# Substitutions in a minibinder for a flavin reductase family protein

The target is a flavin reductase family protein from Geodermatophilaceae bacterium.

Target sequence: MPLGPPDERAFRKTMGRFPTGVAVVTTQAGVPRAVTASAFAAVSAQPPLVLVCVNTGALSLDPPCHFAVSVLARHQQDLAVRFRERGHAVSSQAFEHVAWWTARVSGAPVLSGTVAWFDCAVHDVLSAGERTVVIGRVLDLGHIGAEPLVRLNGVHRGLDHPTSPPLLPSAVHVSAGSLVGHN

Starting minibinder: GIPFPSADGLSPEEYRAAVLAKIRSELQRVKNDPDAFREVVQEGFSYVAQHEPAFKQLEAIVAEINAQR

Computed backbone of the complex, before any changes:
Amino acid sequence: MPLGPPDERAFRKTMGRFPTGVAVVTTQAGVPRAVTASAFAAVSAQPPLVLVCVNTGALSLDPPCHFAVSVLARHQQDLAVRFRERGHAVSSQAFEHVAWWTARVSGAPVLSGTVAWFDCAVHDVLSAGERTVVIGRVLDLGHIGAEPLVRLNGVHRGLDHPTSPPLLPSAVHVSAGSLVGHN
Amino acid sequence: GIPFPSADGLSPEEYRAAVLAKIRSELQRVKNDPDAFREVVQEGFSYVAQHEPAFKQLEAIVAEINAQR
């Protein structure tokens, strides 16, 4: 019968039962940087505040600093993996072959095609265990009507949408359930 | 907004190509205007959001144009 605190494996397994979206945090401090956040949450609506959790040192976040949050779409698990802080190629091409646009206020890159995005100024920074919690004041935001990427039990997946309408019109001789008709 | 093509008379593959070609053309037109570029990107992805092949092709198009900017 264990009497000590839970080990890291037990903690990760139990936390995995909580389904989340997947967010990538980006900065443009000299060189563009990106990291998949371990957490993202709303903090306040007025003023508009969010938080992200990243490994300490993953980004340069000393105030005054800006960052963006990109909430990944269903088809973007490759970006979640690309910006995960495990293993690395020796590469100067952090954003090579990555679709992005520049946030109007912060100048931070926003990943294109993401279901939601937040353009933020660093409001506060807190060290917590191996992570840094960053509170961001939201300066601009937006979203599109796309299905989000979900993380559950350590696995990326989409939502179940058995009756979702098609996005693109189908050709005359294909199922009416798809805007493009196949895939 | 983007004047997307009609699907009339097009196979699914032809329609996908026509949609992506239209989005590419609009992105090229506005690539040096950051606000307009953002708007075209957002509208393009909204249009193809649930169609994975078109979505991934649009990602590649935007990344290619990013290299030109």
């Amino acid at each position: 019968m264990p009497l000590g605190p839970p080990d890291e494996r037990a903690f990760r397994k139990t936390m995995g039962r909580f389904p989340t979206g997947v967010a990538v945090v980006t900065t443009q401090a000299g060189v563009p940087r990106a990291v998949t956040a371990s957490a993202f949450a709303a903090v306040s609506a007025q003023p508009p505040l969010v938080l992200v959790c990243v490994n300490t040192g993953a980004l340069s976040l000393d105030p005054p600093c800006h960052f963006a949050v990109s909430v990944l779409a269903r088809h973007q698990q490759d970006l979640a993996v690309r910006f995960r802080e495990r293993g690395h190629a020796v590469s100067s091409q952090a954003f090579e072959h990555v679709a992005w646009w520049t946030a109007r206020v912060s100048g931070a890159p926003v990943l294109s095609g993401t279901v939601a995005w937040f353009d933020c100024a660093v409001h506060d920074v807190l060290s917590a265990g191996e992570r840094t919690v960053v509170i961001g004041r939201v300066l601009d935001l937006g979203h599109i009507g796309a299905e989000p990427l979900v993380r559950l039990n350590g696995v990326h997946r989409g939502l179940d949408h058995p009756t979702s309408p098609p996005l693109l019109p189908s050709a005359v001789h294909v199922s009416a359930g798809s805007l493009v008709g196949h895939n | 907004g983007i004047p997307f093509p009609s699907a009339d008379g097009l196979s699914p593959e032809e329609y996908r190509a026509a949609v992506l070609a239209k989005i590419r053309s609009e992105l090229q037109r506005v690539k040096n205007d950051p606000d307009a570029f953002r708007e075209v990107v957002q509208e393009g992805f909204s249009y193809v959001a649930q169609h994975e092949p078109a979505f991934k092709q649009l990602e590649a198009i935007v990344a290619e144009i990013n290299a030109q900017r």

All structures and binding effects here are computed estimates that would need to be confirmed by experiment.

## S46E

The S46E mutant is predicted to outperform the starting design. Ser46, in the binder's second helix, only grazes target Ile144. The longer glutamate rests against Ile144 and hydrogen-bonds to the backbone of target Gly145, so its reach and polar tip probably both help. Binder Arg16 also gains contact with target Leu168. This mutant becomes the incumbent, the best design so far.

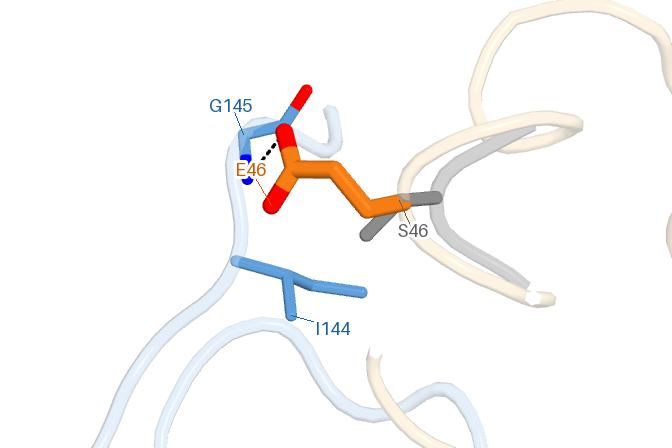
S46E beside target Ile144 and Gly145, with the old side chain gray, the new one orange and target residues blue. Only one of the repeated predictions is pictured each time, with dashes for its possible hydrogen bonds; the text follows the consensus of the predictions, so the two can differ.

## S6A

For predicted binding, S6A is beneficial. Neither serine nor alanine at this loop position touches the target steadily. The pose shifts: binder Gln42 gains contact with target Ile144, while binder Tyr15 and Arg16 leave target Leu168, and Tyr15 loses a hydrogen bond to target Pro169. These changes offer no clear explanation for the gain. S6A is carried forward.

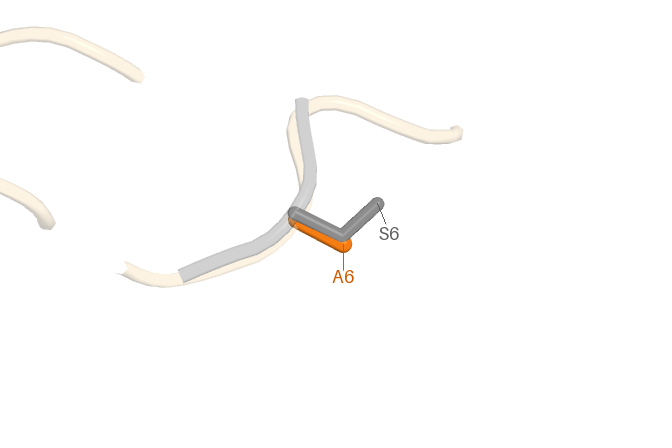
S6A, with no target residue near enough to draw.

## N66F

With N66F, the modelled association deteriorates sharply. Asn66, in the third helix, lies against target Trp100 and hydrogen-bonds to its backbone. Phenylalanine keeps the contact but cannot make the bond. The pose shifts, pulling binder Phe37 and Val41 off target Trp101, and Val41 off target Ser112. The small amide apparently anchors the helix in a way that a ring cannot.

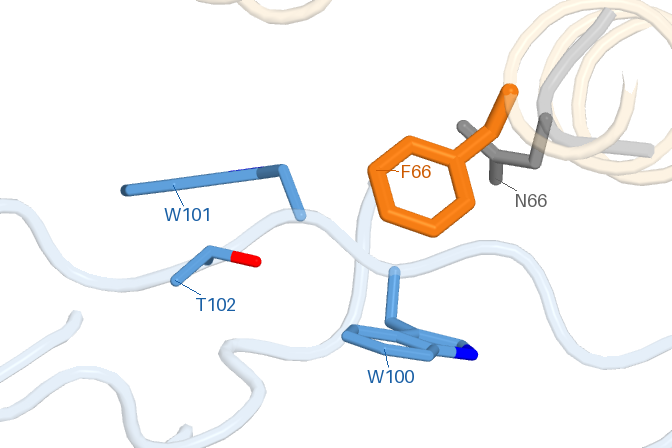
N66F near target Trp100, Trp101 and Thr102, with the old binder laid onto the new pose.

## A49R, Q50R and E52D

The mutant carrying A49R, Q50R and E52D is predicted to underperform the incumbent severely. In the incumbent, loop residue Ala49 touches target Ala146, Gln50 has no steady partner, and Glu52 in the third helix meets target His75. The mutant has no reliable pose, and this comparison alone cannot say which substitution is responsible.

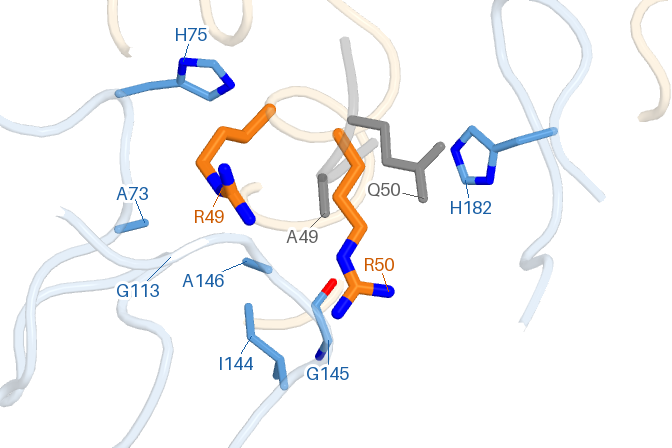
A49R and Q50R laid onto the earlier pose, near target His75, Ile144, Gly145 and Ala146.

## P3E, A54L and A67R

For the mutant with P3E, A54L and A67R, predicted affinity rises. Binder positions 3, in a loop, and 54, in the third helix, have no steady target contact before or after. Near that helix's end, Arg67 reaches target Glu96, which alanine does not, lying against it and hydrogen-bonding to its backbone. That is a plausible source of the gain, although no mutant isolates it. All three substitutions join the incumbent.

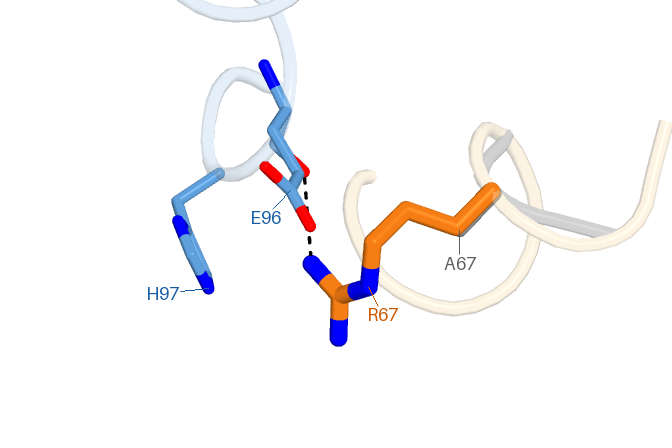
A67R beside target Glu96 and His97.

## F45H, E46I and N66D

Together, F45H, E46I and N66D give a mutant predicted to fall far below the incumbent. No dependable pose emerges. The substitutions disturb the binder's Phe45 contact with target Ser112 and Gly113, its Glu46 bond to target Gly145, and its Asn66 hydrogen bonds, which now reach both the backbone and side chain of target Trp100. Any of these could contribute.

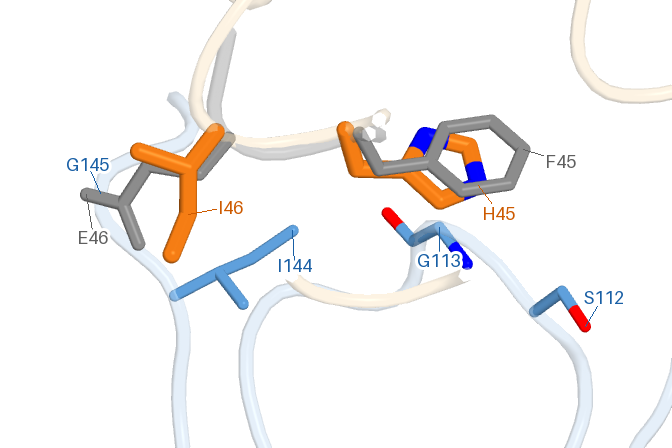
F45H and E46I laid onto the earlier pose, near target Ser112, Gly113, Ile144 and Gly145.

## E46V

E46V is predicted to be harmful to binding. Valine still touches target Ile144 but cannot hydrogen-bond to the backbone of target Gly145. Together with S46E, this suggests that nonpolar contact is only part of what glutamate supplies.

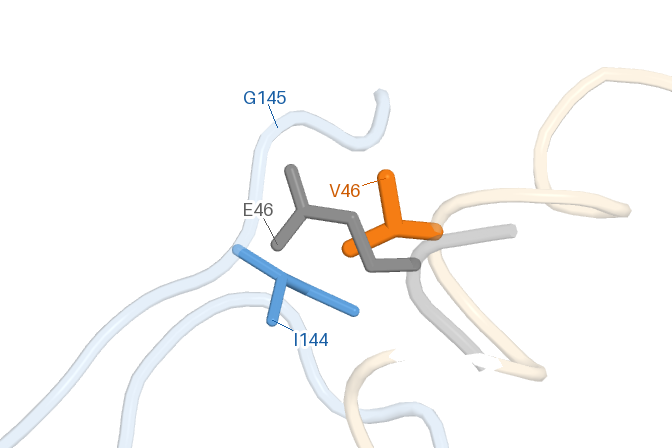
E46V beside target Ile144 and Gly145.

## F45S

With F45S, the computed association weakens greatly. Phe45, in the second helix, covers target Ser112 and Gly113, whereas serine merely brushes them and Ile144. The pose shifts, separating binder Val41 from target Ser112 and binder Phe55 from target Ala73 and Gln76. Small target residues leave room for a broad ring, and serine is probably too small to fill it.

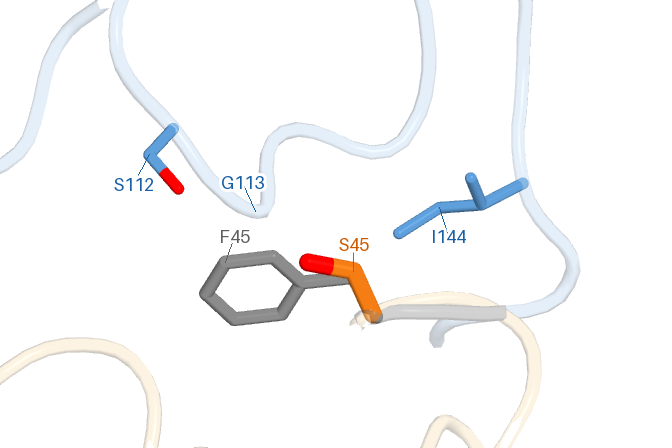
F45S near target Ser112, Gly113 and Ile144, with the old binder laid onto the new pose.

## F37M, F55Y and E59R

Combining F37M, F55Y and E59R puts the binder far behind the incumbent in predicted binding. Met37 loses phenylalanine's contact with target Trp101. Tyr55 hydrogen-bonds to target Gln76 and Gly113 but gives up target Ala73 and His75. Arg59 trades glutamate's bond to Gln76 for a backbone bond to His75 and a salt bridge with target Asp78, both of which binder Lys56 loses as the pose shifts.

Relieving the like-charge pairing of binder Glu59 and target Asp78 looks attractive, but arginine largely takes over existing interactions. Lost aromatic contacts may outweigh the new bonds, though the three effects cannot be separated.

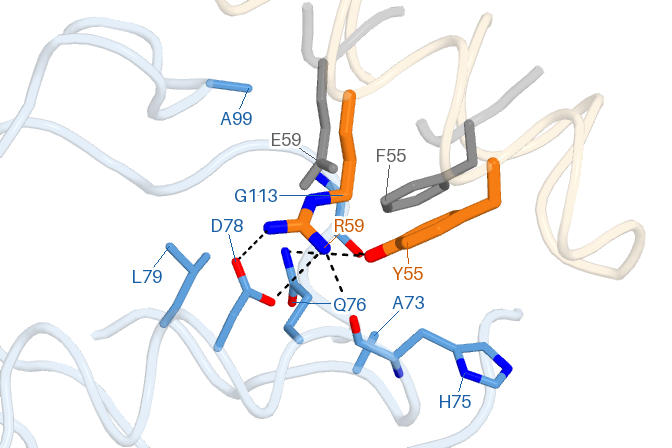
F55Y and E59R near target Ala73, His75, Gln76, Asp78 and Gly113.

## P12E

For the P12E mutant, predicted affinity stays about level. Neither residue at this first-helix position contacts the target steadily, and a new contact between binder Tyr15 and target Pro169 brings no evident benefit. The incumbent stands.

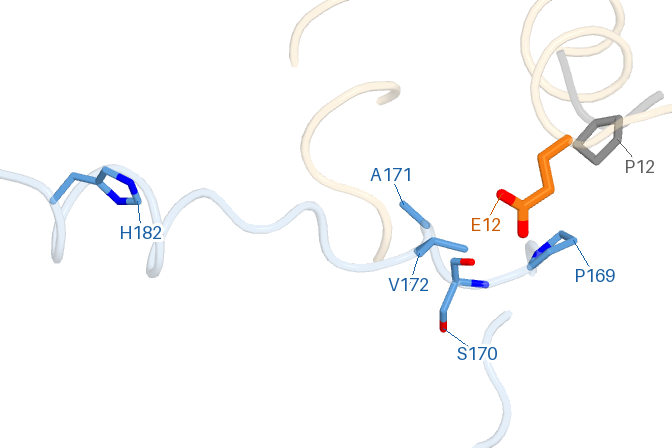
P12E near target Pro169, Ser170 and Ala171.

## A49R

On its own, A49R is predicted to underperform the incumbent by a wide margin. Once the alanine touching target Ala146 is replaced, no credible pose is found. A long, charged side chain probably does not fit here, and this substitution could be enough to explain the earlier result with A49R, Q50R and E52D.

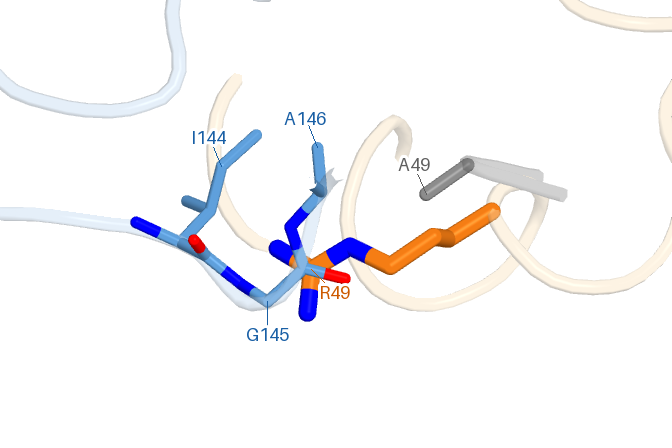
A49R laid onto the earlier pose, beside target Ile144, Gly145 and Ala146.

## P12F, R38Q and A63I

For modelled binding, the combination of P12F, R38Q and A63I is harmful. Phe12 only skims target Leu168. Gln38 retains arginine's contact with target Trp101 and removes a like charge near target Arg104, but forfeits the salt bridge to target Asp140. Ile63 adds target Ala99 to alanine's partners, His97 and Val98, while nearby binder Asn66 loses its bond to the side chain of target Trp100. Crowding by isoleucine is one possible cause, untested alone.

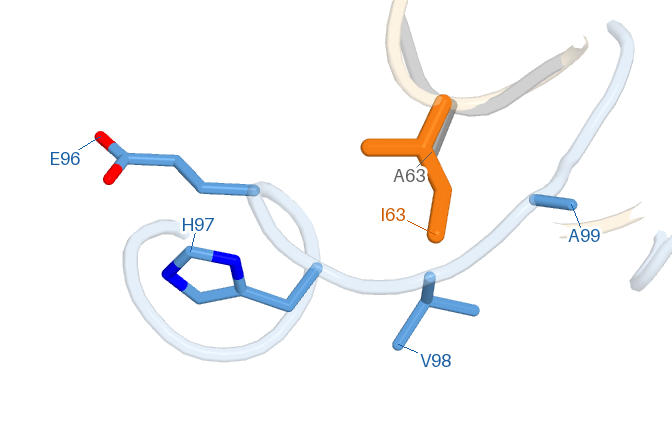
A63I near target His97, Val98 and Ala99, with the old binder laid onto the new pose.

## P12K, Q42L and F45N

With P12K, Q42L and F45N, the predicted association deteriorates markedly. Position 12 remains out of contact. Leu42 meets target Trp101 and Trp117 in place of Ile144, and Asn45 replaces the ring's broad contact with a hydrogen bond to target Ser112. The pose shifts, breaking the salt bridges from binder Asp35 and Arg38. Given F45S, loss of the ring is a likely contributor.

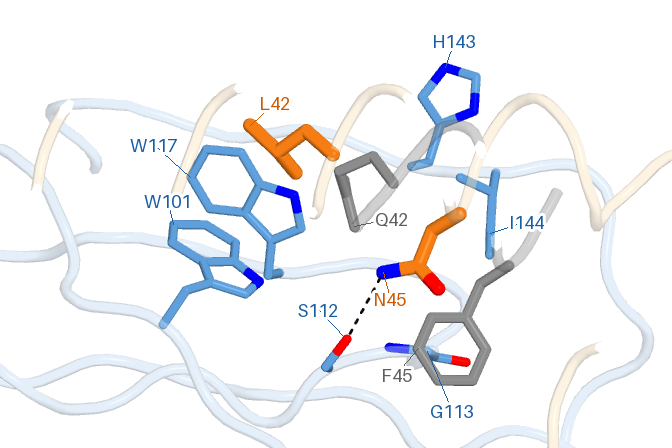
Q42L and F45N near target Trp101, Ser112, Gly113, Trp117 and Ile144.

## Q42E

The Q42E mutant is expected to perform much like the incumbent. Glutamate keeps glutamine's contact with target Ile144 and hydrogen-bonds to target Trp117. The binder's Ala49 backbone gains a bond to target His75, but its Arg38 loses the salt bridge to target Asp140. Gains and losses may cancel, and Gln42 is retained.

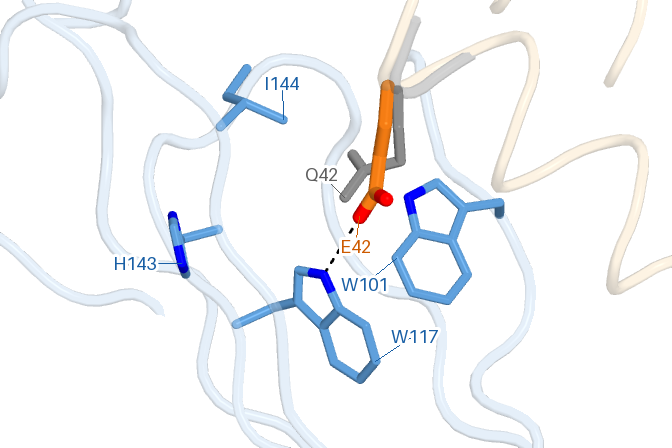
Q42E near target Trp101, Trp117 and Ile144.

## D35M, F45K and E52D

For the mutant with D35M, F45K and E52D, predicted affinity falls steeply. It has no trustworthy pose. Methionine cannot form Asp35's salt bridge with target Arg104, lysine puts a charge where the ring lay over target Ser112 and Gly113, and aspartate shortens the side chain facing target His75. Loss of Phe45 is again a suspect, though it is not isolated here.

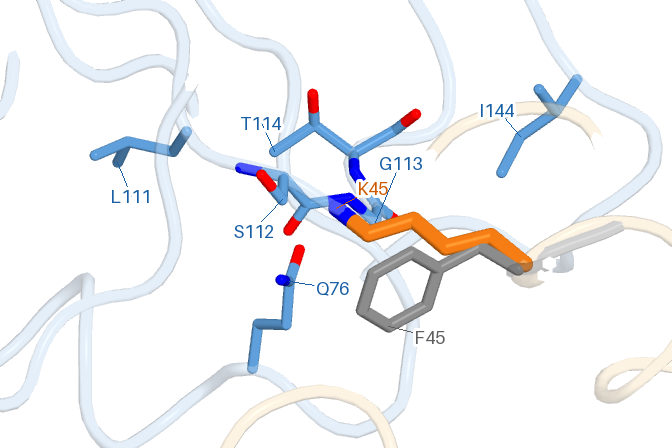
F45K laid onto the earlier pose, near target Ser112, Gly113 and Ile144.

## F37W, E46P and V62I

The set F37W, E46P and V62I is predicted to leave binding far weaker than the incumbent's. Trp37 keeps contact with target Trp101 and adds a backbone bond to target Trp100, while Ile62, like valine, touches target Ala99. Pro46 stays against target Ile144 but loses the Gly145 bond and may distort the second helix. The pose shifts, costing binder Asp35 its salt bridge and Asn66 one hydrogen bond. The damage cannot be assigned to one substitution.

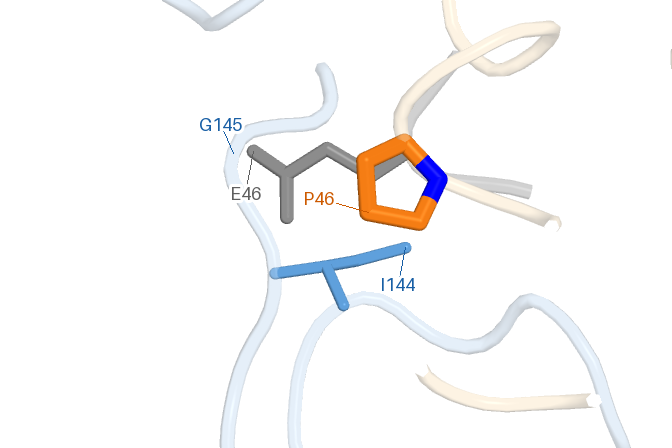
E46P beside target Ile144 and Gly145.

## D35E

For predicted binding, D35E is essentially inconsequential. Asp35, in the second helix, forms a salt bridge with target Arg104, whereas glutamate makes no steady contact. That bridge therefore seems to contribute little. The incumbent is kept.

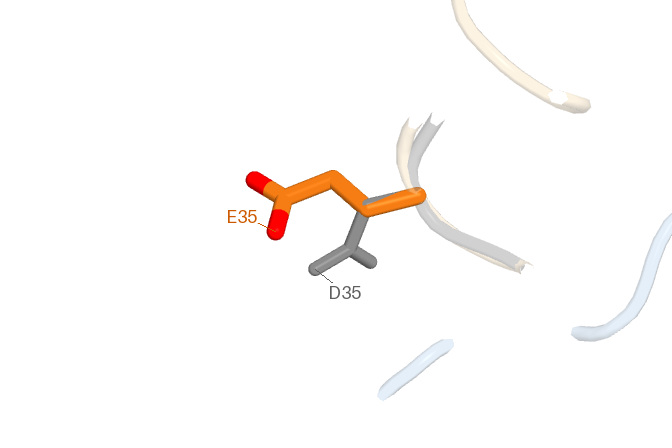
D35E with the old binder laid onto the new pose and no target residue near enough to draw.

## What the predictions favor

The best design carries P3E, S6A, S46E, A54L and A67R. It is predicted to bind far better than the starting design, with a confidently modelled interface.

Final minibinder: GIEFPAADGLSPEEYRAAVLAKIRSELQRVKNDPDAFREVVQEGFEYVAQHEPLFKQLEAIVAEINRQR

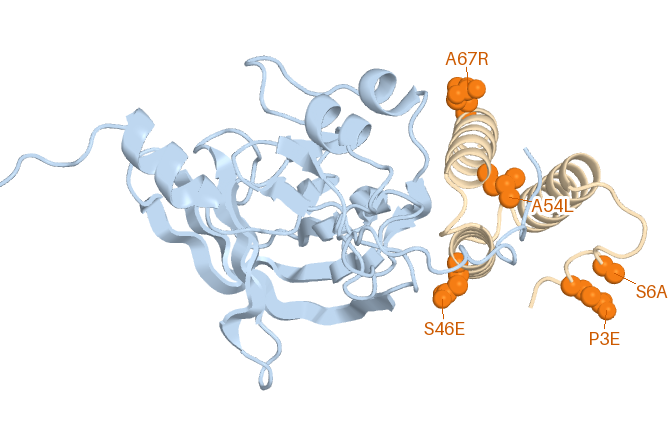
The final complex, with the target pale blue, the binder pale orange and side chains that differ from the start as orange spheres.

The binder's second and third helices carry the interface, and single substitutions give the clearest guidance. The predictions favor a broad ring at binder position 45 over target Ser112 and Gly113, and glutamate at 46 to span target Ile144 and bond to the Gly145 backbone. They also favor a small residue at 49 beside target Ala146, and asparagine at 66 to hydrogen-bond with target Trp100.

Less direct evidence supports keeping binder Phe37 against target Trp101, Phe55 among target Ala73, His75, Gln76 and Gly113, and Arg67 at target Glu96. Glutamate is tolerated at binder positions 12, 35 and 42, and the salt bridges to target Arg104 and Asp140 each appear dispensable.

The predictions disfavor small or polar replacements for Phe45, a side chain at 46 that cannot bond to the target backbone, arginine at 49, and a nonpolar ring in place of Asn66.